# Substitutions in a minibinder against a HAD family hydrolase

A methionine sits in a loop of this HAD family hydrolase from a Chloroflexota bacterium, offering a greasy side chain amid tyrosines and acidic residues. Our binder is a helical protein of 77 residues. Every structure and outcome here is a computer prediction, and none is a measurement.

Target: MNVFFDVDYTILAMDGSLRPRTHEVFQEIKDRGHDLYIWSGVGLRHAEVRQHKLEPYVSDIFVKPLGKFETALTTLRIPVTPDFVIDDYPEIVYAFGGFAVKAYYLPNLLDRELDKVLQAILDFAAEGHSSDPGYCAKHNPS

Starting binder: MTRARRQALEALEIFAANPARLGRRAGAFARQHRRVRAGRVPESELPELLEALLSVGFSVFRNDPELYRRLEEIRAQ

Modelled complex:
């Protein structure tokens, strides 16, 4: 699967510190044979990926669409279709399917939201859905 | 407008007026400003968002007594 993570308030707090469990969860996603991508509405986040030593997990980095999701991948020239999106902004999660995380504004060493994300990815890969309240099925445009 | 939402917007407006002090984070704060203005941040998240904004603001503007004092006034509302 093509797994897409937002940056701010999804894996980074407001002060730029990394959400707990990011390395471990990214490693598990990759070990399960999924491709992992980073995108952000504020631009290409290569510096943050490098700062937190996330390069081994990341297949590519894109600018994230902020709306008009049906045509956004073509407009932004993103050659990879998201299969599962992780974001604190629920509208993009509804558009592609994935997990709407609790926003990570303040550093919290006890935060385990990304463990819930990992389990939802595993459930979705095996069964096509998850029972976690954060899981959102892709909205069908019909 | 709730008190927490108004306080968050006031802090974000200080950030928007001082982008050079924020460095690479300026874009993320500008995006957050637009989201709060548009009502796209749930009210239940605004107290935590405000606490995070003030923490960053006190750090970034530590040596700017006027902006530091404005952030204190925002907190005290």
């Amino acid at each position: 699967m093509n797994v897409f993570f937002d940056v701010d308030y999804t894996i980074l707090a407001m002060d730029g510190s990394l959400r707990p469990r990011t390395h471990e969860v990214f490693q598990e996603i990759k070990d399960r044979g999924h491709d992992l991508y980073i995108w952000s509405g504020v631009g290409l986040r290569h510096a943050e990926v490098r700062q937190h030593k996330l390069e081994p997990y990341v297949s590519d980095i894109f600018v994230k669409p902020l709306g008009k999701f049906e045509t956004a991948l073509t407009t932004l020239r993103i050659p990879v279709t998201p299969d599962f999106v992780i974001d604190d902004y629920p509208e993009i999660v509804y558009a592609f399917g994935g997990f709407a995380v609790k926003a990570y504004y303040l550093p919290n060493l006890l935060d385990r939201e990304l463990d819930k994300v990992l389990q939802a990815i595993l459930d979705f890969a095996a069964e096509g859905h998850s029972s976690d309240p954060g899981y959102c099925a892709k909205h069908n445009p019909s | 407008m709730t008190r927490a939402r108004r306080q968050a917007l006031e802090a974000l407006e200080i950030f928007a007026a001082n982008p050079a002090r924020l460095g690479r984070r300026a874009g993320a704060f500008a995006r957050q400003h637009r989201r709060v203005r548009a009502g796209r941040v749930p009210e239940s998240e605004l107290p935590e968002l405000l606490e995070a904004l003030l923490s960053v603001g006190f750090s970034v503007f530590r040596n700017d007594p006027e902006l530091y004092r404005r952030l204190e006034e925002i907190r005290a509302q």

Initially, binder F29, A52, L53 and V56 surround that methionine, target M14. The binder's third helix lies along target Y105 and L106, while binder R24 and R35 pair with target E48 and D88. Each round makes substitutions in the template, the best design so far.

## Round 1: R to N at position 25, A to S at position 52

Predicted affinity falls sharply, and the pair is dropped. Binder R25, in the second helix, only grazes target M14 and D15, whereas A52, in the third, nestles against target M14, Y105 and L106. A hydroxyl may suit that greasy spot poorly, but the variant has no reliable pose to show it.

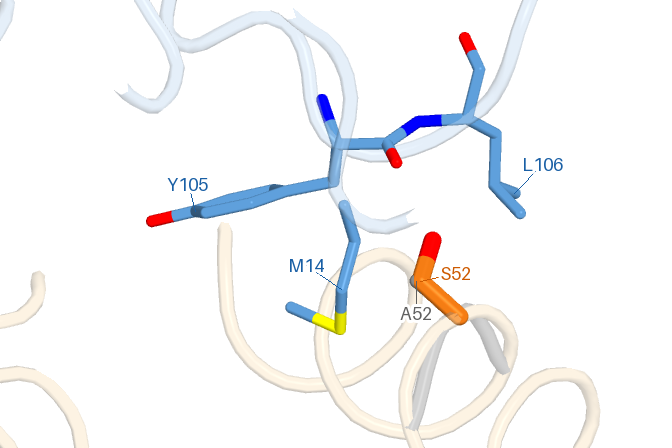
A to S at position 52, overlaid on the earlier pose by target M14, Y105 and L106, with the old side chain gray, the new orange and the target blue. In every panel, a dashed line is a polar contact in that particular model; some don't hold up in repeat predictions, and the text doesn't count them.

## Round 2: R to N at position 31

The ranking holds steady, so the template stays. In the second helix, arginine rests on target V42 but lies near the like charge of target K64. Asparagine only brushes target G41 and V42, perhaps trading lost packing for less repulsion.

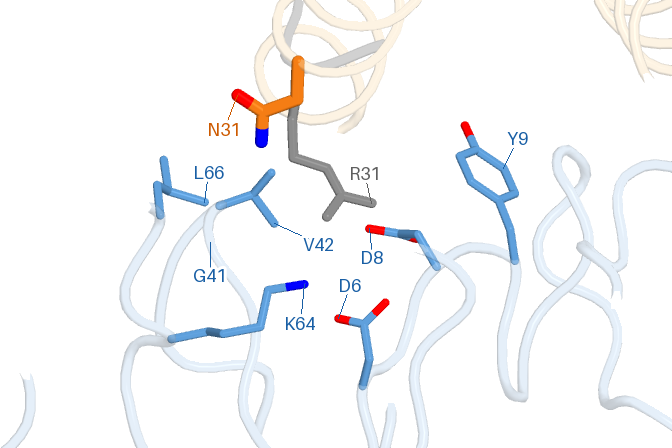
R to N at position 31, near target G41, V42 and K64.

## Round 3: R to W at position 35, E to S at position 45

Together these are expected to hurt, and neither is kept. Tryptophan, in the second helix, still leans on target Y89 but cannot form the salt bridge to target D88. Serine, in the third, is too short to keep glutamate's hydrogen bond and packing with target Y105. Either loss could matter.

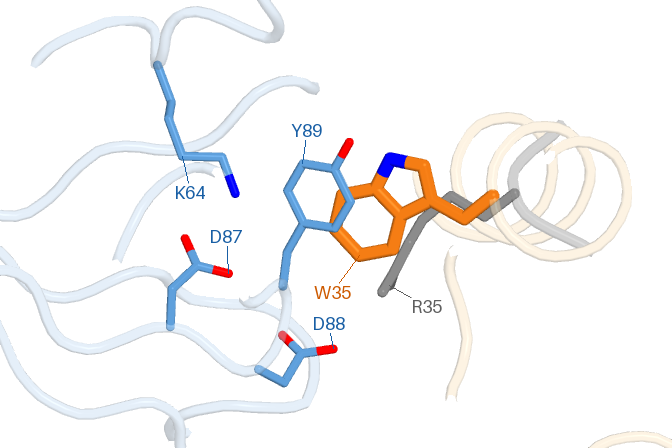
R to W at position 35, near target D88 and Y89.

## Round 4: R to L at position 24, E to H at position 51

This variant ranks far lower and is discarded. Binder R24, in a loop, lies against target A47 and pairs with target E48, which leucine cannot do. Binder E51, in the third helix, touches target L106. With the new pose uncertain, the cause stays open.

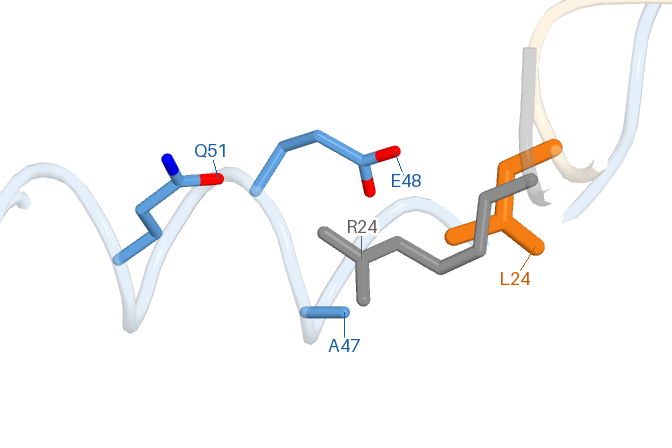
R to L at position 24, near target A47, E48 and Q51.

## Round 5: F to M at position 29, R to Y at position 40

The pair is predicted to weaken binding and is set aside. Methionine removes a second-helix ring from target M14, and tyrosine replaces a loop arginine that hydrogen-bonds to target Y89. No dependable pose shows what replaces those contacts.

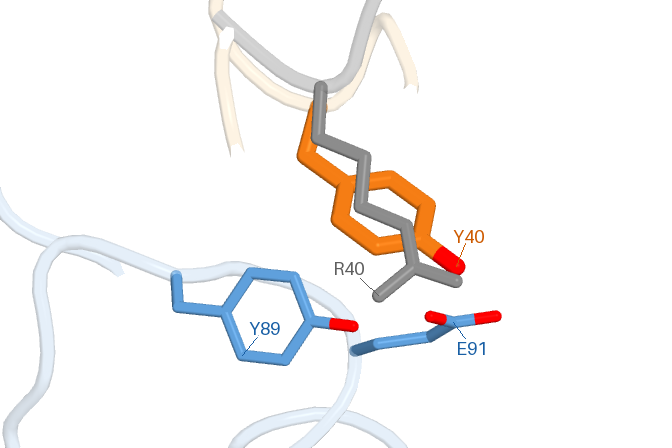
R to Y at position 40, near target Y89 and E91.

## Round 6: F to H at position 29

Predicted affinity rises sharply, giving a new template. Histidine sits against target M14 as phenylalanine does, but its surroundings change. Binder R25 now forms a salt bridge with target D8, hydrogen-bonds to the backbone of target A13 and rests on target G16, while binder R24 loses its salt bridge. The smaller, more polar ring may let R25 settle into this loop.

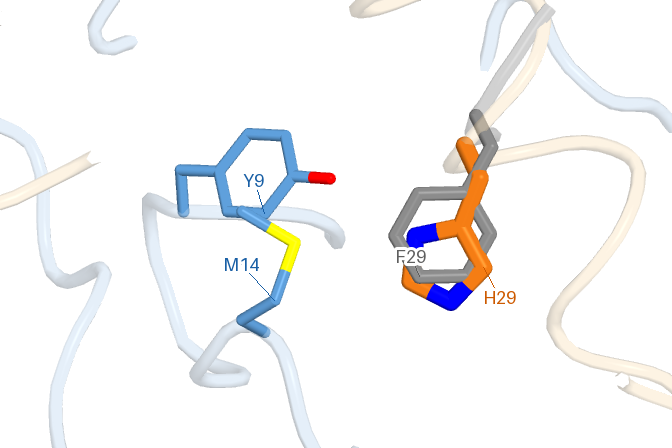
F to H at position 29, near target Y9 and M14.

## Round 7: L to A at position 53, N to D at position 63

These are expected to help, and both enter the template. Alanine, in the third helix, largely withdraws from target M14, and neighboring binder L49 takes up contact with it. Binder E48 gains a hydrogen bond to the backbone of target L106, though binder R25 loses its bond to target A13. Position 63, in a loop, has no lasting target contact either way, so credit is unclear.

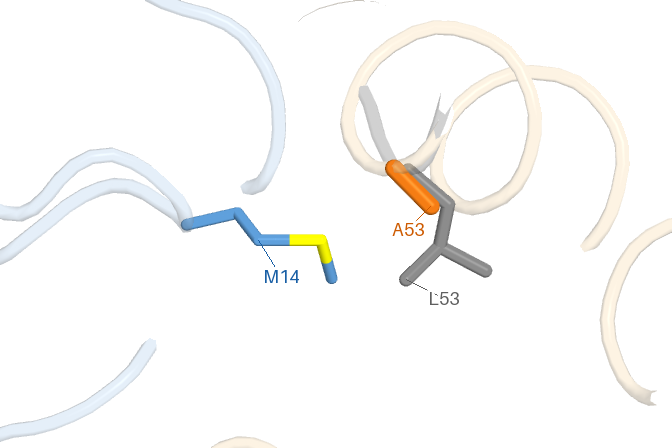
L to A at position 53, beside target M14.

## Round 8: L to F at position 12, R to L at position 31, L to V at position 49

The trio ranks higher and is carried forward. Phenylalanine reaches from the first helix to target M14, which leucine does not. Binder L31 covers target G41 and V42 without bringing positive charge near target K64, and binder V49 leaves target M14 but keeps Y105. Binder R25 regains its bond to target A13, while binder Q32 and E48 lose hydrogen bonds. Better nonpolar coverage is a plausible, shared explanation.

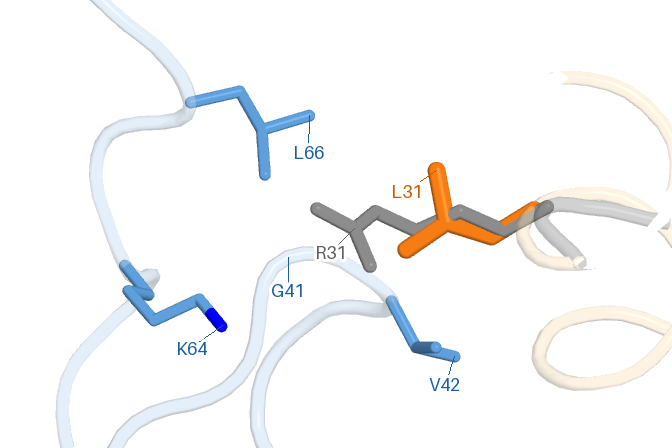
R to L at position 31, near target G41, V42 and K64.

## Round 9: A to N at position 28, V to L at position 49

A steep fall in predicted affinity rules this pair out. Alanine, in the second helix, skims target D8, Y9, V42 and R45; asparagine presses on D8 and hydrogen-bonds to Y9. Leucine returns to target M14. Despite these additions, binder R25 loses its bond to target A13. Earlier templates tolerate L49, so I suspect crowding at position 28.

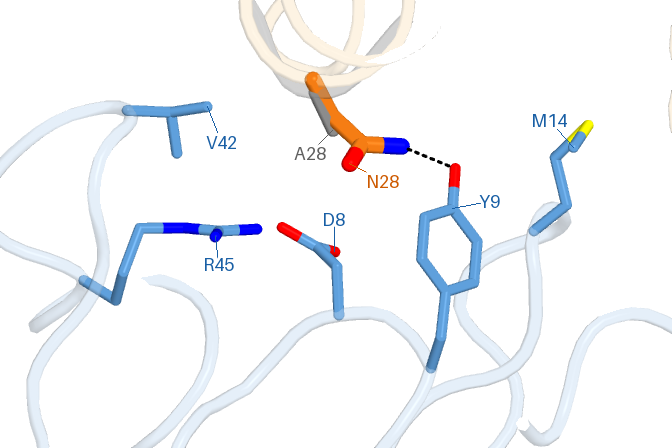
A to N at position 28, among target D8, Y9, V42 and R45.

## Round 10: F to L at position 12, A to L at position 53

These reversions leave the ranking essentially unchanged, and the template stands. Position 12 lets go of target M14 as position 53 regains it, so the two may be alternative ways of covering the methionine.

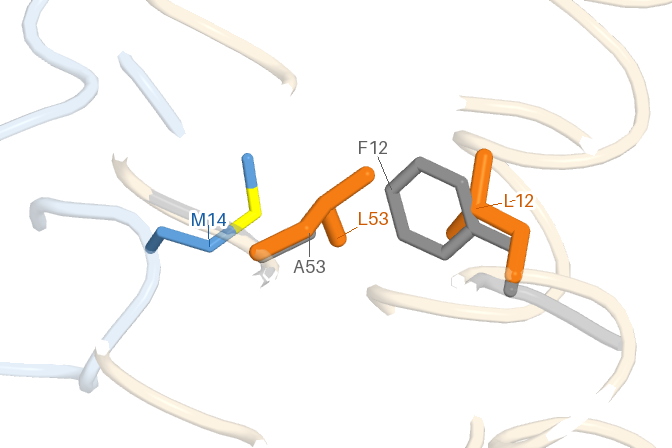
F to L at position 12 and A to L at position 53, around target M14.

## Round 11: E to D at position 51

Predicted affinity hardly moves, and glutamate stays. The shorter aspartate keeps the charge but scarcely reaches target L106, suggesting that this packing contributes little.

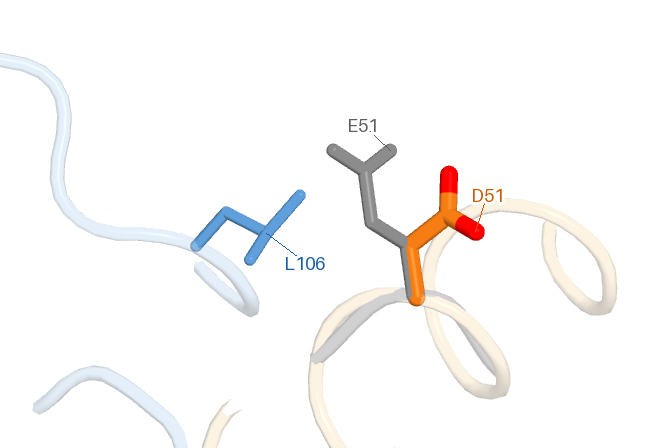
E to D at position 51, beside target L106.

## Round 12: H to F at position 29, E to S at position 48, A to D at position 53

The combination ranks lower and is not adopted. Phenylalanine still contacts target M14, but binder R25 loses target D8 and trades its backbone bonds to target A13 and M14 for one to D15, much as round 6 would suggest. In the third helix, serine gives up most of glutamate's packing on target Y105 and L106, and aspartate puts a charge at the fringe of M14. Each could contribute.

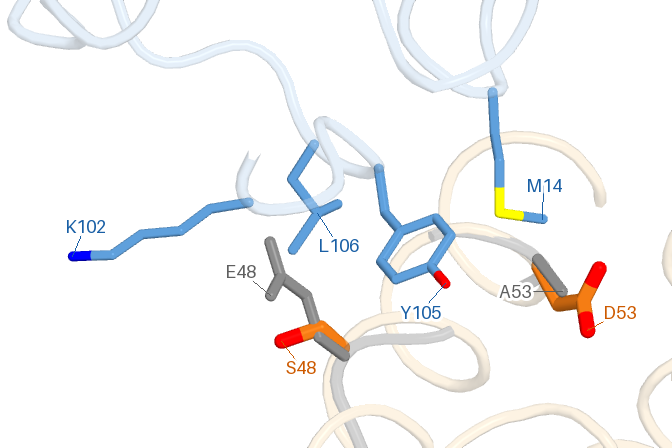
E to S at position 48 and A to D at position 53, near target M14, Y105 and L106.

## Round 13: R to A at position 35, R to G at position 40

These are predicted to weaken binding greatly and are dropped. In the template, binder R35 pairs with target D88, while binder R40 pairs with target E91 and hydrogen-bonds to Y89. No credible pose emerges, possibly because nothing remains to grip this acidic patch.

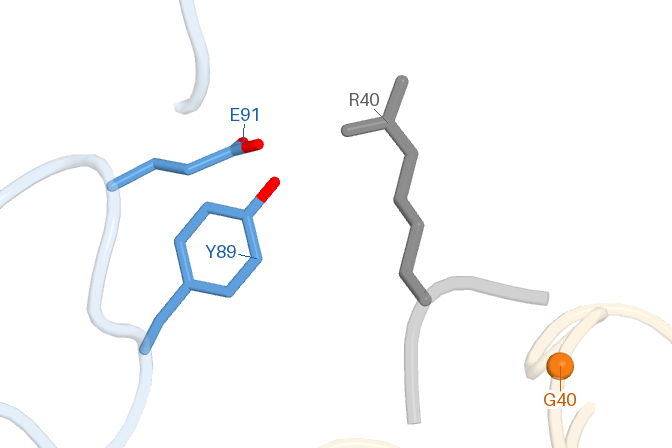
R to G at position 40, overlaid on the earlier pose by target Y89 and E91.

## Round 14: L to A at position 31, R to W at position 35

The variant ranks about level, leaving the template in place. Alanine retains just a touch of target V42, and binder R25 loses its bond to target A13. Tryptophan exchanges the salt bridge with target D88 for packing on Y89. That bridge thus looks replaceable, which casts suspicion on position 45 in round 3, although the background differs.

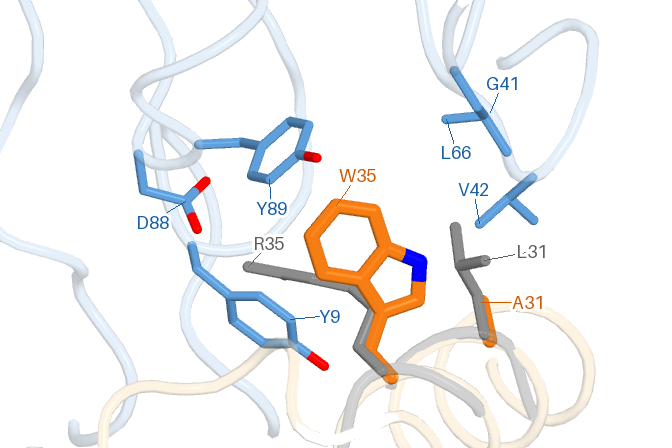
L to A at position 31 and R to W at position 35, near target V42, D88 and Y89.

## Round 15: R to E at position 35, E to M at position 51, A to P at position 52

Predicted affinity plunges, and all three are rejected. Glutamate would face the like charge of target D88, methionine alters the contact with target L106, and proline may distort the third helix where it meets target M14 and Y105. Without a trustworthy pose, these remain guesses.

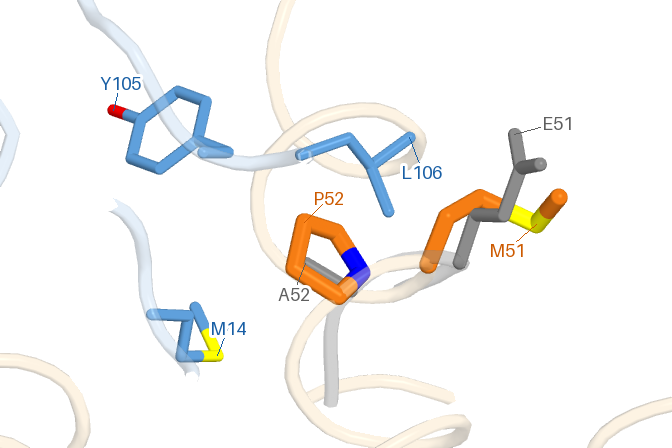
E to M at position 51 and A to P at position 52, overlaid on the earlier pose by target M14, Y105 and L106.

## Round 16: R to Y at position 25, E to L at position 45, A to G at position 52

These are expected to hurt badly, and none is retained. Tyrosine cannot reproduce arginine's salt bridge with target D8, leucine cannot hydrogen-bond to target Y105, and glycine removes the methyl facing target M14, Y105 and L106. The pose is again unresolved, and the effects cannot be separated.

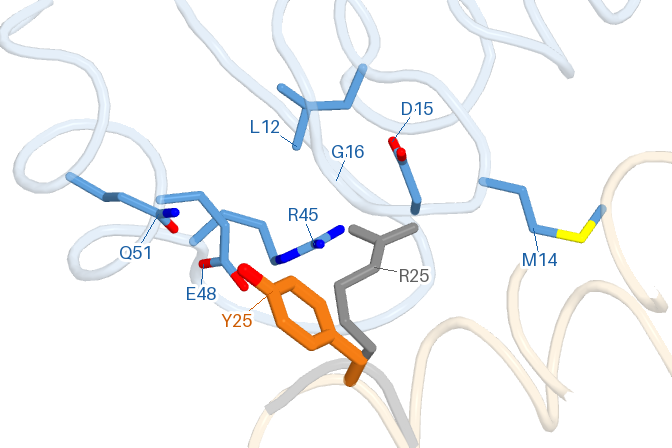
R to Y at position 25, overlaid on the earlier pose by target M14, D15, G16 and R45.

## The final design

The round 8 template is the best overall, ranking far above the start with a confidently modelled interface. It carries F12, H29, L31, V49, A53 and D63.

Final binder: MTRARRQALEAFEIFAANPARLGRRAGAHALQHRRVRAGRVPESELPEVLEAALSVGFSVFRDDPELYRRLEEIRAQ

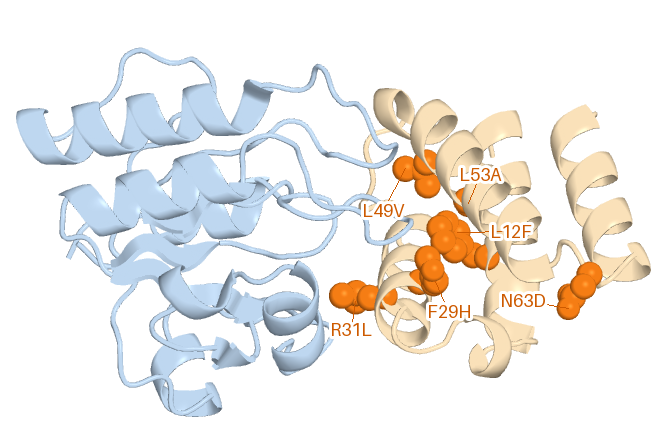
The final complex, with the target pale blue, the binder pale orange and side chains that differ from the start as orange spheres.

## What this target wants

The predictions favor enclosing target M14 with binder H29, A52 and V56, plus a larger hydrophobic residue at 12 or 53. Histidine at 29 is the only gain traced to a single substitution, apparently by helping binder R25 reach target D8 and the nearby backbone.

They also favor binder R40 against target Y89 and E91, arginine or possibly tryptophan at 35, and binder E45 and E48 along target Y105. Binder R24 beside target A47 and Q51 is worth keeping, while positions 31 and 51 allow some latitude.

The likely things to avoid are enlarging binder A28, replacing R25 or A52, stripping both arginines from 35 and 40, and placing an acid opposite target D88. These cautions all come from combined substitutions, so each is an inference.